Target, bacterial 2-amino-4-hydroxy-6-hydroxymethyldihydropteridine pyrophosphokinase: MPEQYTAYLSIGSNRGSKADNLDQALAELEKQDHTRIITVSPYYRTEPRDYADQDWFVNAVVKIRTILAPDDLLGYLKSIEKRIDTEGKPFRYGPRVIDLDIVLYDTLVLRSEELDIPHPKMHERGFVLQPLCDIDPHILHPVLNKTCNTLLDEIKINENQGIIPFNNSDLKN

Starting design, a 64-residue minibinder: MSELRKQYIDGGVRWWKANDKVMAALRQGLPPDPDDEAEELRLWAEAQELHRRYMEEKAREAAA

Here is the predicted structure of the unmutated complex.
Amino acid sequence: MPEQYTAYLSIGSNRGSKADNLDQALAELEKQDHTRIITVSPYYRTEPRDYADQDWFVNAVVKIRTILAPDDLLGYLKSIEKRIDTEGKPFRYGPRVIDLDIVLYDTLVLRSEELDIPHPKMHERGFVLQPLCDIDPHILHPVLNKTCNTLLDEIKINENQGIIPFNNSDLKN
Amino acid sequence: MSELRKQYIDGGVRWWKANDKVMAALRQGLPPDPDDEAEELRLWAEAQELHRRYMEEKAREAAA
């Protein structure tokens, strides 16, 4: 049955002009008529885990509507990553400047070599759960049967990861 | 195949654009234009058939 699907994407960058990379990813997402942005979370600054030479991230979650099947959506996201990487650096290879991941796709549970939905680590990641909760705090994880709020509360006890709103003090970097 | 995938995506987009016209009227509390309704239904049926054929092709490729 043809229909439009709701998906949630995690977007992140720790290289170059990080917030501009996210802005460009959002603009790219709407360039094709098969996908539309519904809601963009606030941007967050996320501390690196434990390495002094790893730069901090800007992270957000975006809610989209799409007519693409999950594997076609993944291919679309990979094409955007590649386009931004190419425009953001002189070489064809090297570290990516933007990451786009599928977090949820309606209530689908999918496990394959190329794609897992729900994202297998979303429930462990504050940089996913916090912005997801900003959009839809009561959305259920279709495997764990817990809301985003519940999952976020659970990791705050076990994760001491610095996640702060980007808009306040980070424009100097 | 690659051509069927393109047809599936393009058919979905054509339907979605036609659906926009119908939904815009409904959001204003107005009855949709009958020509817009007929076009939306026609494109929905076409998109449904392309979706069915594409999913069958993907299943055939996965089984091979």

The site on the target comprised loop residues Met1 to Gln4, Asp33, His34 and Ile67 to Ala69, strand residues Tyr5, Thr35, Arg36, Arg65 and Thr66, and helical residues Asp71 and Asp72. The binder met it with two helices, the first lying across His34 and Ile67 and the second running from the target's N-terminus toward Asp71 and Asp72. All structures and changes in binding described here were predicted rather than measured. Each mutant was compared with its parent, the best design up to that point.

Mutant 1 combined Gln48→Met and Met55→Arg, both in helix 2, and the model indicated a greatly weakened interface. In the parent, Gln48 rested against target Pro2, while Met55 only grazed target Ala69. The mutant could not be placed reliably on the target, so its contacts were unknown, and this comparison alone could not divide the loss between the substitutions. Neither was retained.

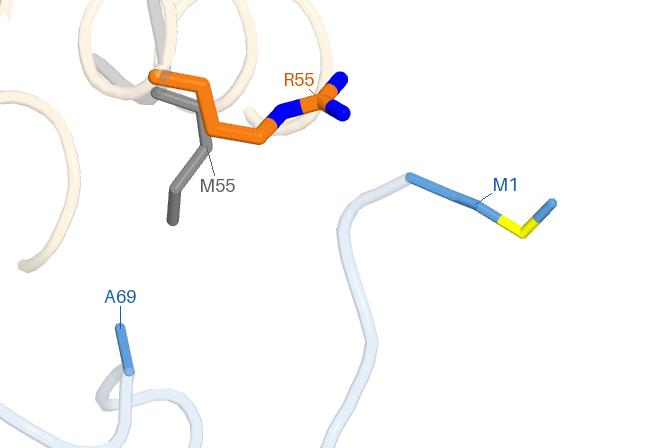
Met55→Arg, overlaid on the parent's pose near target Met1 and Ala69, with the old side chain in gray, the new one in orange and target residues in blue. These views use one predicted model apiece and draw its polar contacts as dashes; a bond that most other predictions lack is treated as absent in the text.

Mutant 2 paired Ile9→Gln in helix 1 with Lys58→Phe in helix 2, and the predicted outcome for binding was a large loss. Ile9 had lain against target His34 and Leu68, and Lys58 had formed a salt bridge with target Asp71. The mutant had no dependable binding mode. It put a polar amide in a hydrophobic contact and an uncharged ring in place of an ion pair, and either mismatch could have been responsible.

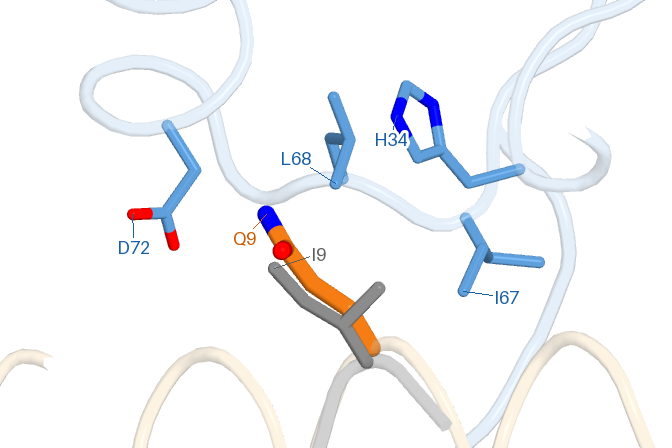
Ile9→Gln, overlaid on the parent's pose, with target His34, Ile67, Leu68 and Asp72.

In mutant 3, Gln48→Met alone was predicted to be detrimental to binding. Gln48 had touched target Pro2, but the mutant's pose was too uncertain to show what methionine did there. A more hydrophobic side chain was apparently no advantage beside this proline. The loss was smaller than in mutant 1, suggesting that Met55→Arg had added to the damage in that pair.

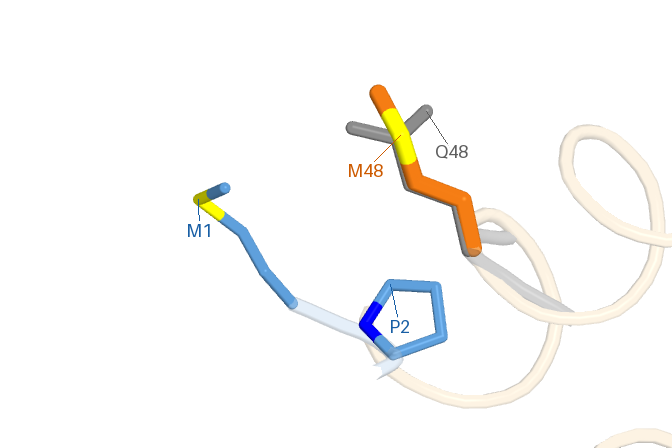
Gln48→Met, with target Met1 and Pro2.

Mutant 4 carried Trp44→Arg in helix 2, which the calculations rated a likely improvement. Trp44 had covered target Met1 and Pro2. Arg44 kept only the Pro2 contact, while binder Gln48 came to lie against target Met1. A flexible, charged side chain may have suited the end of the target chain better than a rigid indole, although the contacts did not establish this. Arg44 was carried forward.

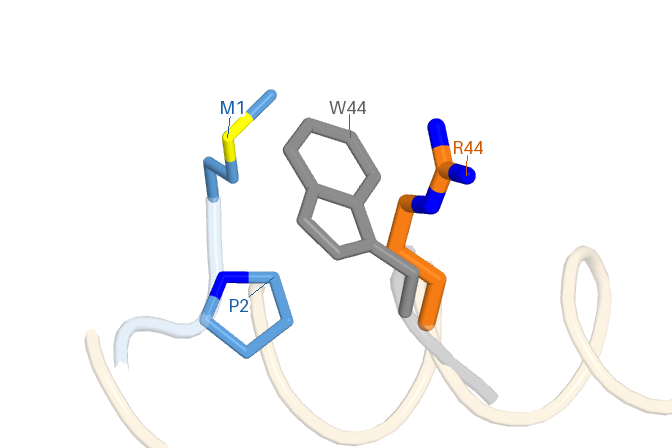
Trp44→Arg, with target Met1 and Pro2.

After Tyr8→Phe in helix 1 (mutant 5), predicted binding was weaker. Tyr8 had hydrogen-bonded to the backbone of target Ile67, whereas Phe8 only brushed target Ile67 and Asp72. The two side chains differ by a single hydroxyl, so the loss most likely reflected that group's role in tying helix 1 to the target loop. Tyr8 was kept.

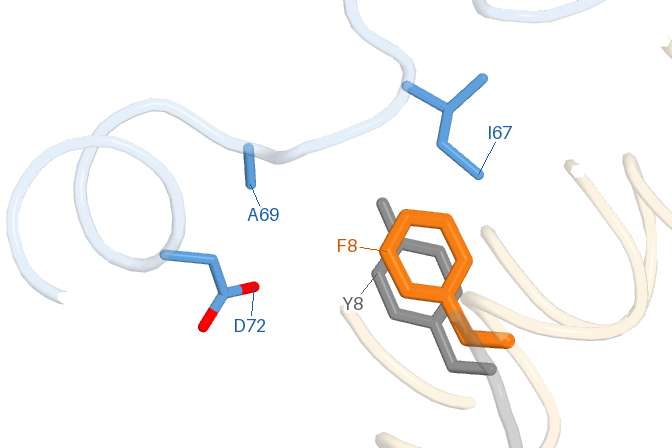
Tyr8→Phe, with target Ile67, Ala69 and Asp72.

Under Glu37→Tyr and His51→Lys, both in helix 2 (mutant 6), the computed affinity rose. Position 37 had no lasting contact with the target as either residue. His51 had only just reached target Tyr5, whereas Lys51 formed a hydrogen bond with it, plausibly because the longer, more flexible side chain could bring a donor into range. That bond was the most visible explanation, but neither substitution was tested alone. Both passed into the new parent.

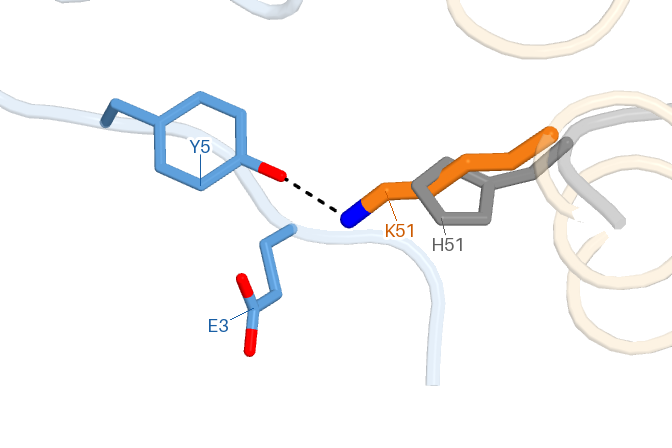
His51→Lys, with target Glu3 and Tyr5.

For mutant 7, Arg44→Gln, the model indicated an interface of about the same strength. In this parent Arg44 no longer held any persistent contact with the target, and Gln44 settled against target Glu3 without evident benefit. The positive charge therefore seemed dispensable, and the earlier gain at this position may have come mainly from removing tryptophan. The parent kept Arg44.

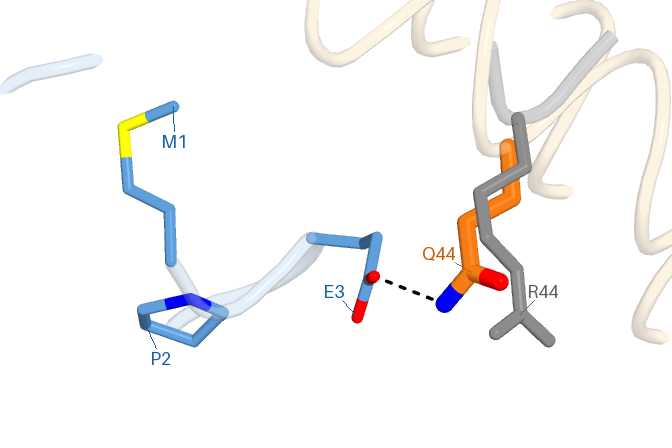
Arg44→Gln, with target Met1, Pro2 and Glu3.

The predicted binding outcome for Asp20→Phe in helix 1 (mutant 8) was a large loss. Asp20 had formed a salt bridge with target Arg36, a strand residue that Phe20 scarcely reached. An aromatic ring can stack on a guanidinium group, but no such pairing replaced the bridge here. The result suggested that target Arg36 needed an acidic partner, and Asp20 was retained.

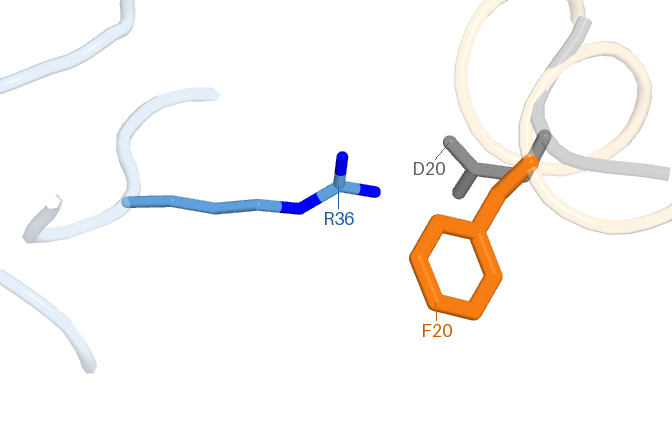
Asp20→Phe, with target Arg36.

In mutant 9, Gly12→Lys in helix 1 together with Lys51→Arg in helix 2 was predicted to be highly detrimental. Gly12 had been in marginal contact with target Ile67, and Lys51 had hydrogen-bonded to target Tyr5. No credible pose emerged for the mutant. A lysine in place of glycine may have crowded the target loop, or the broader arginine may have fitted poorly beside target Tyr5; the two effects could not be separated.

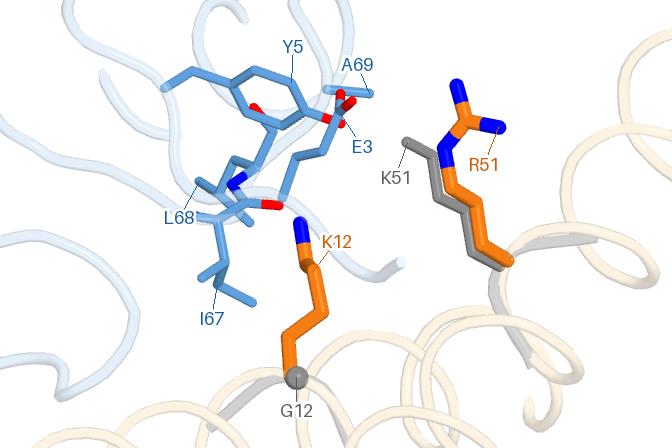
Gly12→Lys and Lys51→Arg, overlaid on the parent's pose, with target Glu3, Tyr5, Ile67, Leu68 and Ala69.

Mutant 10, with Arg44→Gln and Ala47→Lys in helix 2, was by prediction likely to be a major setback. Neither position touched the target consistently in the parent, and the mutant's placement was unreliable. Because Arg44→Gln alone had been neutral in the same parent, the loss pointed to Lys47, at least alongside Gln44. Ala47 had lain against target Pro2 in the starting design, so there may have been little room for a long, charged side chain.

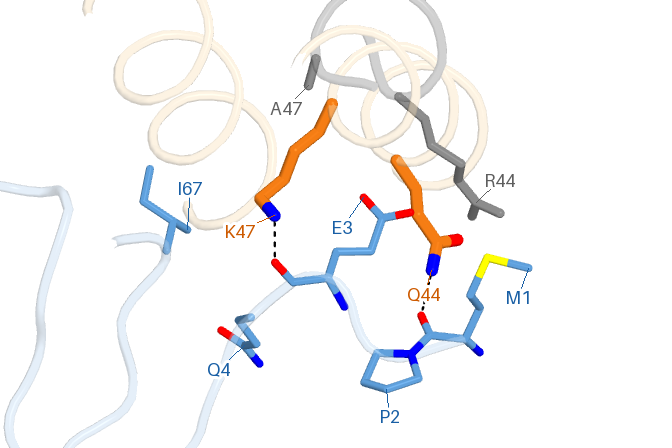
Arg44→Gln and Ala47→Lys, with target Met1, Pro2, Glu3, Gln4 and Ile67.

After Ile9→Met and Asp20→Gln in helix 1 (mutant 11), modelled binding was much weaker. The parent's Ile9 sat against target His34 and Leu68, and its Asp20 paired with target Arg36; the mutant's contacts could not be assigned with confidence. Glutamine lacks the charge needed for that salt bridge, so the result agreed with that of Asp20→Phe. Methionine, though hydrophobic, may also have fitted less well than the branched isoleucine.

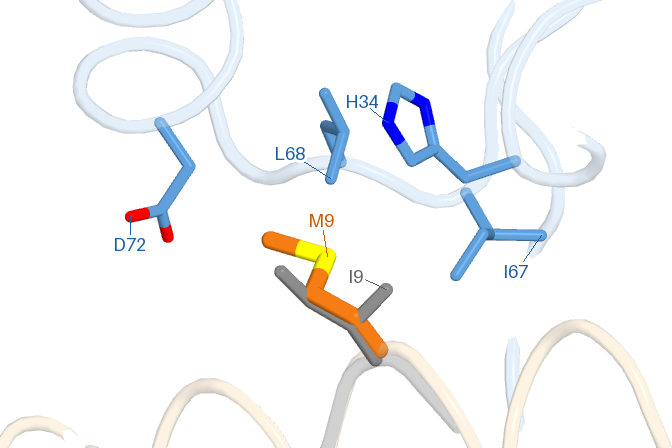
Ile9→Met, overlaid on the parent's pose, with target His34, Ile67, Leu68 and Asp72.

Under Lys17→Tyr in helix 1 (mutant 12), the expected affinity hardly moved. Lys17 had both lain against target Asp33 and formed a salt bridge with it. Tyr17 preserved the close contact and supplied a hydrogen bond instead. A neutral donor with enough reach thus appeared able to stand in for the charge, but it offered no advantage and Lys17 remained.

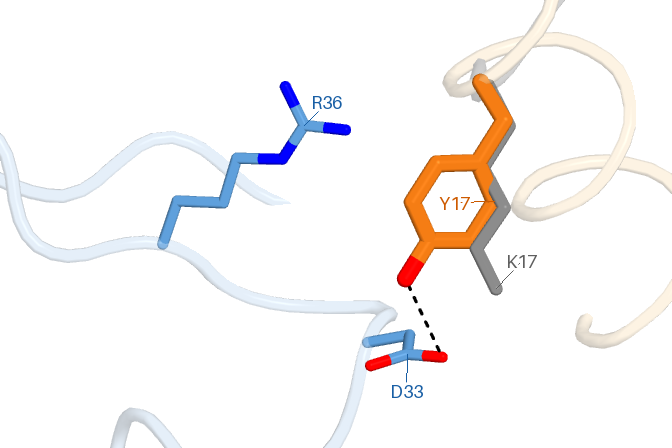
Lys17→Tyr, with target Asp33 and Arg36.

For Lys17→Gln (mutant 13), the model indicated a weakened interface. The salt bridge to target Asp33 disappeared, and Gln17 made only a glancing contact with that residue. Since uncharged tyrosine had been tolerated, loss of charge alone was an insufficient explanation. More probably, the shorter glutamine failed to maintain either the packing or the polar bond that lysine and tyrosine both provided.

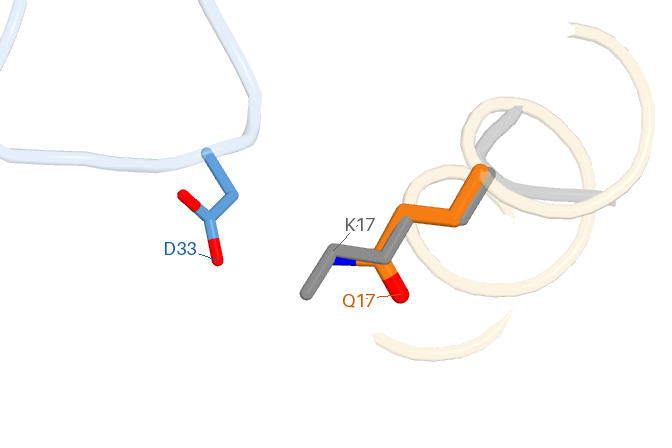
Lys17→Gln, with target Asp33.

The computed binding outcome for Met23→Glu in helix 1 (mutant 14) was a gain. Neither methionine nor glutamate made sustained contact with the target, so the interface contacts did not account for it. An indirect effect on the binder's helix or surface charge was possible but untested. Glu23 was carried forward into the new parent.

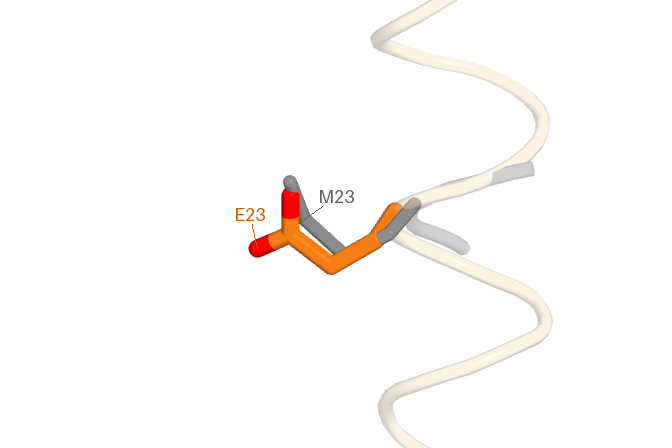
Met23→Glu, with no target residue near enough to be drawn.

In mutant 15, Trp16→Phe in helix 1 with Lys51→Phe in helix 2 was predicted to be detrimental to binding. Trp16 had hydrogen-bonded to target Gln4 and nestled among target Gln4, His34, Arg36, Arg65, Thr66 and Ile67. Phe16 lost the hydrogen bond and the Arg65 contact. Phe51 exchanged the hydrogen bond to target Tyr5 for packing against target Tyr5 and Ala69. Elsewhere, binder Arg5 gained packing against target Asp72, and binder Tyr8 against target Ile67 and Leu68. These added contacts apparently did not make up for what was lost.

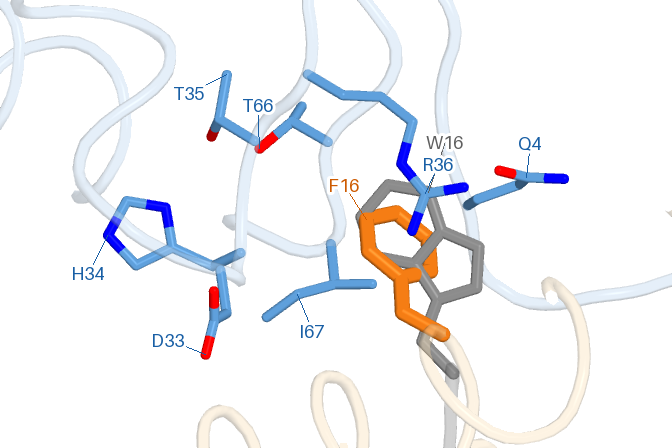
Trp16→Phe, with target Gln4, Asp33, His34, Thr35, Arg36, Thr66 and Ile67.

Trp16→Phe alone (mutant 16) was, according to the calculations, a likely setback. Phe16 stayed in the same patch but again lacked the hydrogen bond to target Gln4, and this time lost contact with target Thr66. The smaller ring has no counterpart to the indole NH and presumably filled the site less completely. This substitution could therefore have accounted for the loss in mutant 15, leaving the effect of Phe51 unresolved.

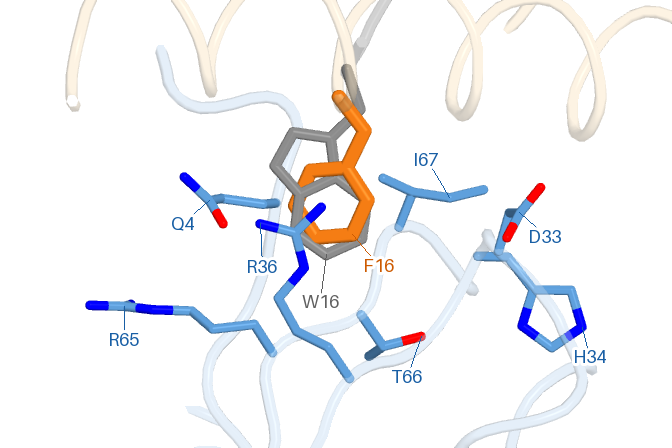
Trp16→Phe, with target Gln4, Asp33, His34, Arg36, Arg65, Thr66 and Ile67.

After Val13→Ile and Lys17→Glu in helix 1 (mutant 17), binding was predicted to be weaker. Ile13 touched target Asp33 and His34 just as valine had, whereas Glu17 replaced the salt bridge with a negative charge close to target Asp33. Repulsion was the likelier cause, in keeping with the other substitutions at position 17, although Ile13 was not tested separately. Binder Arg44 gained a salt bridge to target Glu3, and binder Lys51 gained contact with target Met1 and a hydrogen bond to the backbone of target Pro2, but these did not offset the loss.

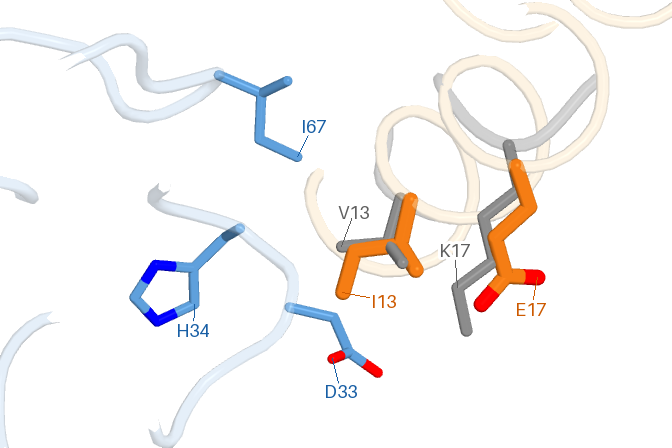
Val13→Ile and Lys17→Glu, with target Asp33, His34 and Ile67.

Under Arg5→Phe in helix 1 (mutant 18), the computed affinity fell sharply. Arg5 had formed a salt bridge with target Asp72; Phe5 lay against the same residue but could not complement its charge. Binder Tyr8 also lost its hydrogen bond to the target backbone, made to Ala69 in this parent, and binder Tyr54 no longer packed against target Asp72. The ion pair therefore seemed to support neighbouring contacts from both helices, and Arg5 was kept.

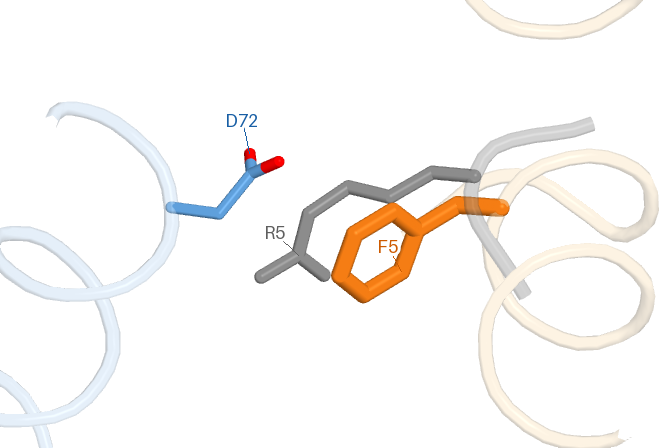
Arg5→Phe, with target Asp72.

The best design overall was mutant 14, which carried Met23→Glu, Glu37→Tyr, Trp44→Arg and His51→Lys. It had a confidently modelled interface and was predicted to bind far better than the starting design.

Final design: MSELRKQYIDGGVRWWKANDKVEAALRQGLPPDPDDYAEELRLRAEAQELKRRYMEEKAREAAA

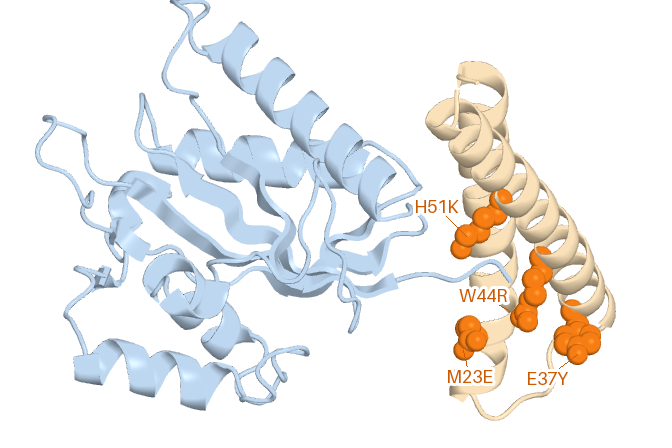
The final complex, with the target in pale blue, the binder in pale orange and the side chains that differ from the starting design as orange spheres.

Taken together, the predictions favored a binder whose first helix matched the target's charges on either side of a packed centre. That meant arginine at position 5 against target Asp72, an acid at position 20 against target Arg36, and a long donor, lysine or tyrosine, at position 17 against target Asp33. Between these, the favored residues were Trp16, which filled the patch around target His34 and Ile67 and bonded to target Gln4, and Tyr8, whose hydroxyl reached the target backbone. Ile9 and Val13 supplied hydrophobic packing around target His34, although neither was varied alone.

On the second helix, the favored design had Lys51 bonded to target Tyr5, Tyr54 bonded to target Asp72, and Lys58 bridging target Asp71 and Asp72, with a flexible polar residue preferred to tryptophan at position 44. Glu23 and Tyr37 had no evident role at the interface. The predictions argued against phenylalanine in place of Arg5, Tyr8, Trp16 or Asp20, against glutamine or an acid facing target Asp33, and against methionine at position 48. With less certainty, because the evidence came from paired substitutions, they also disfavored long basic side chains at positions 12, 47 and 55.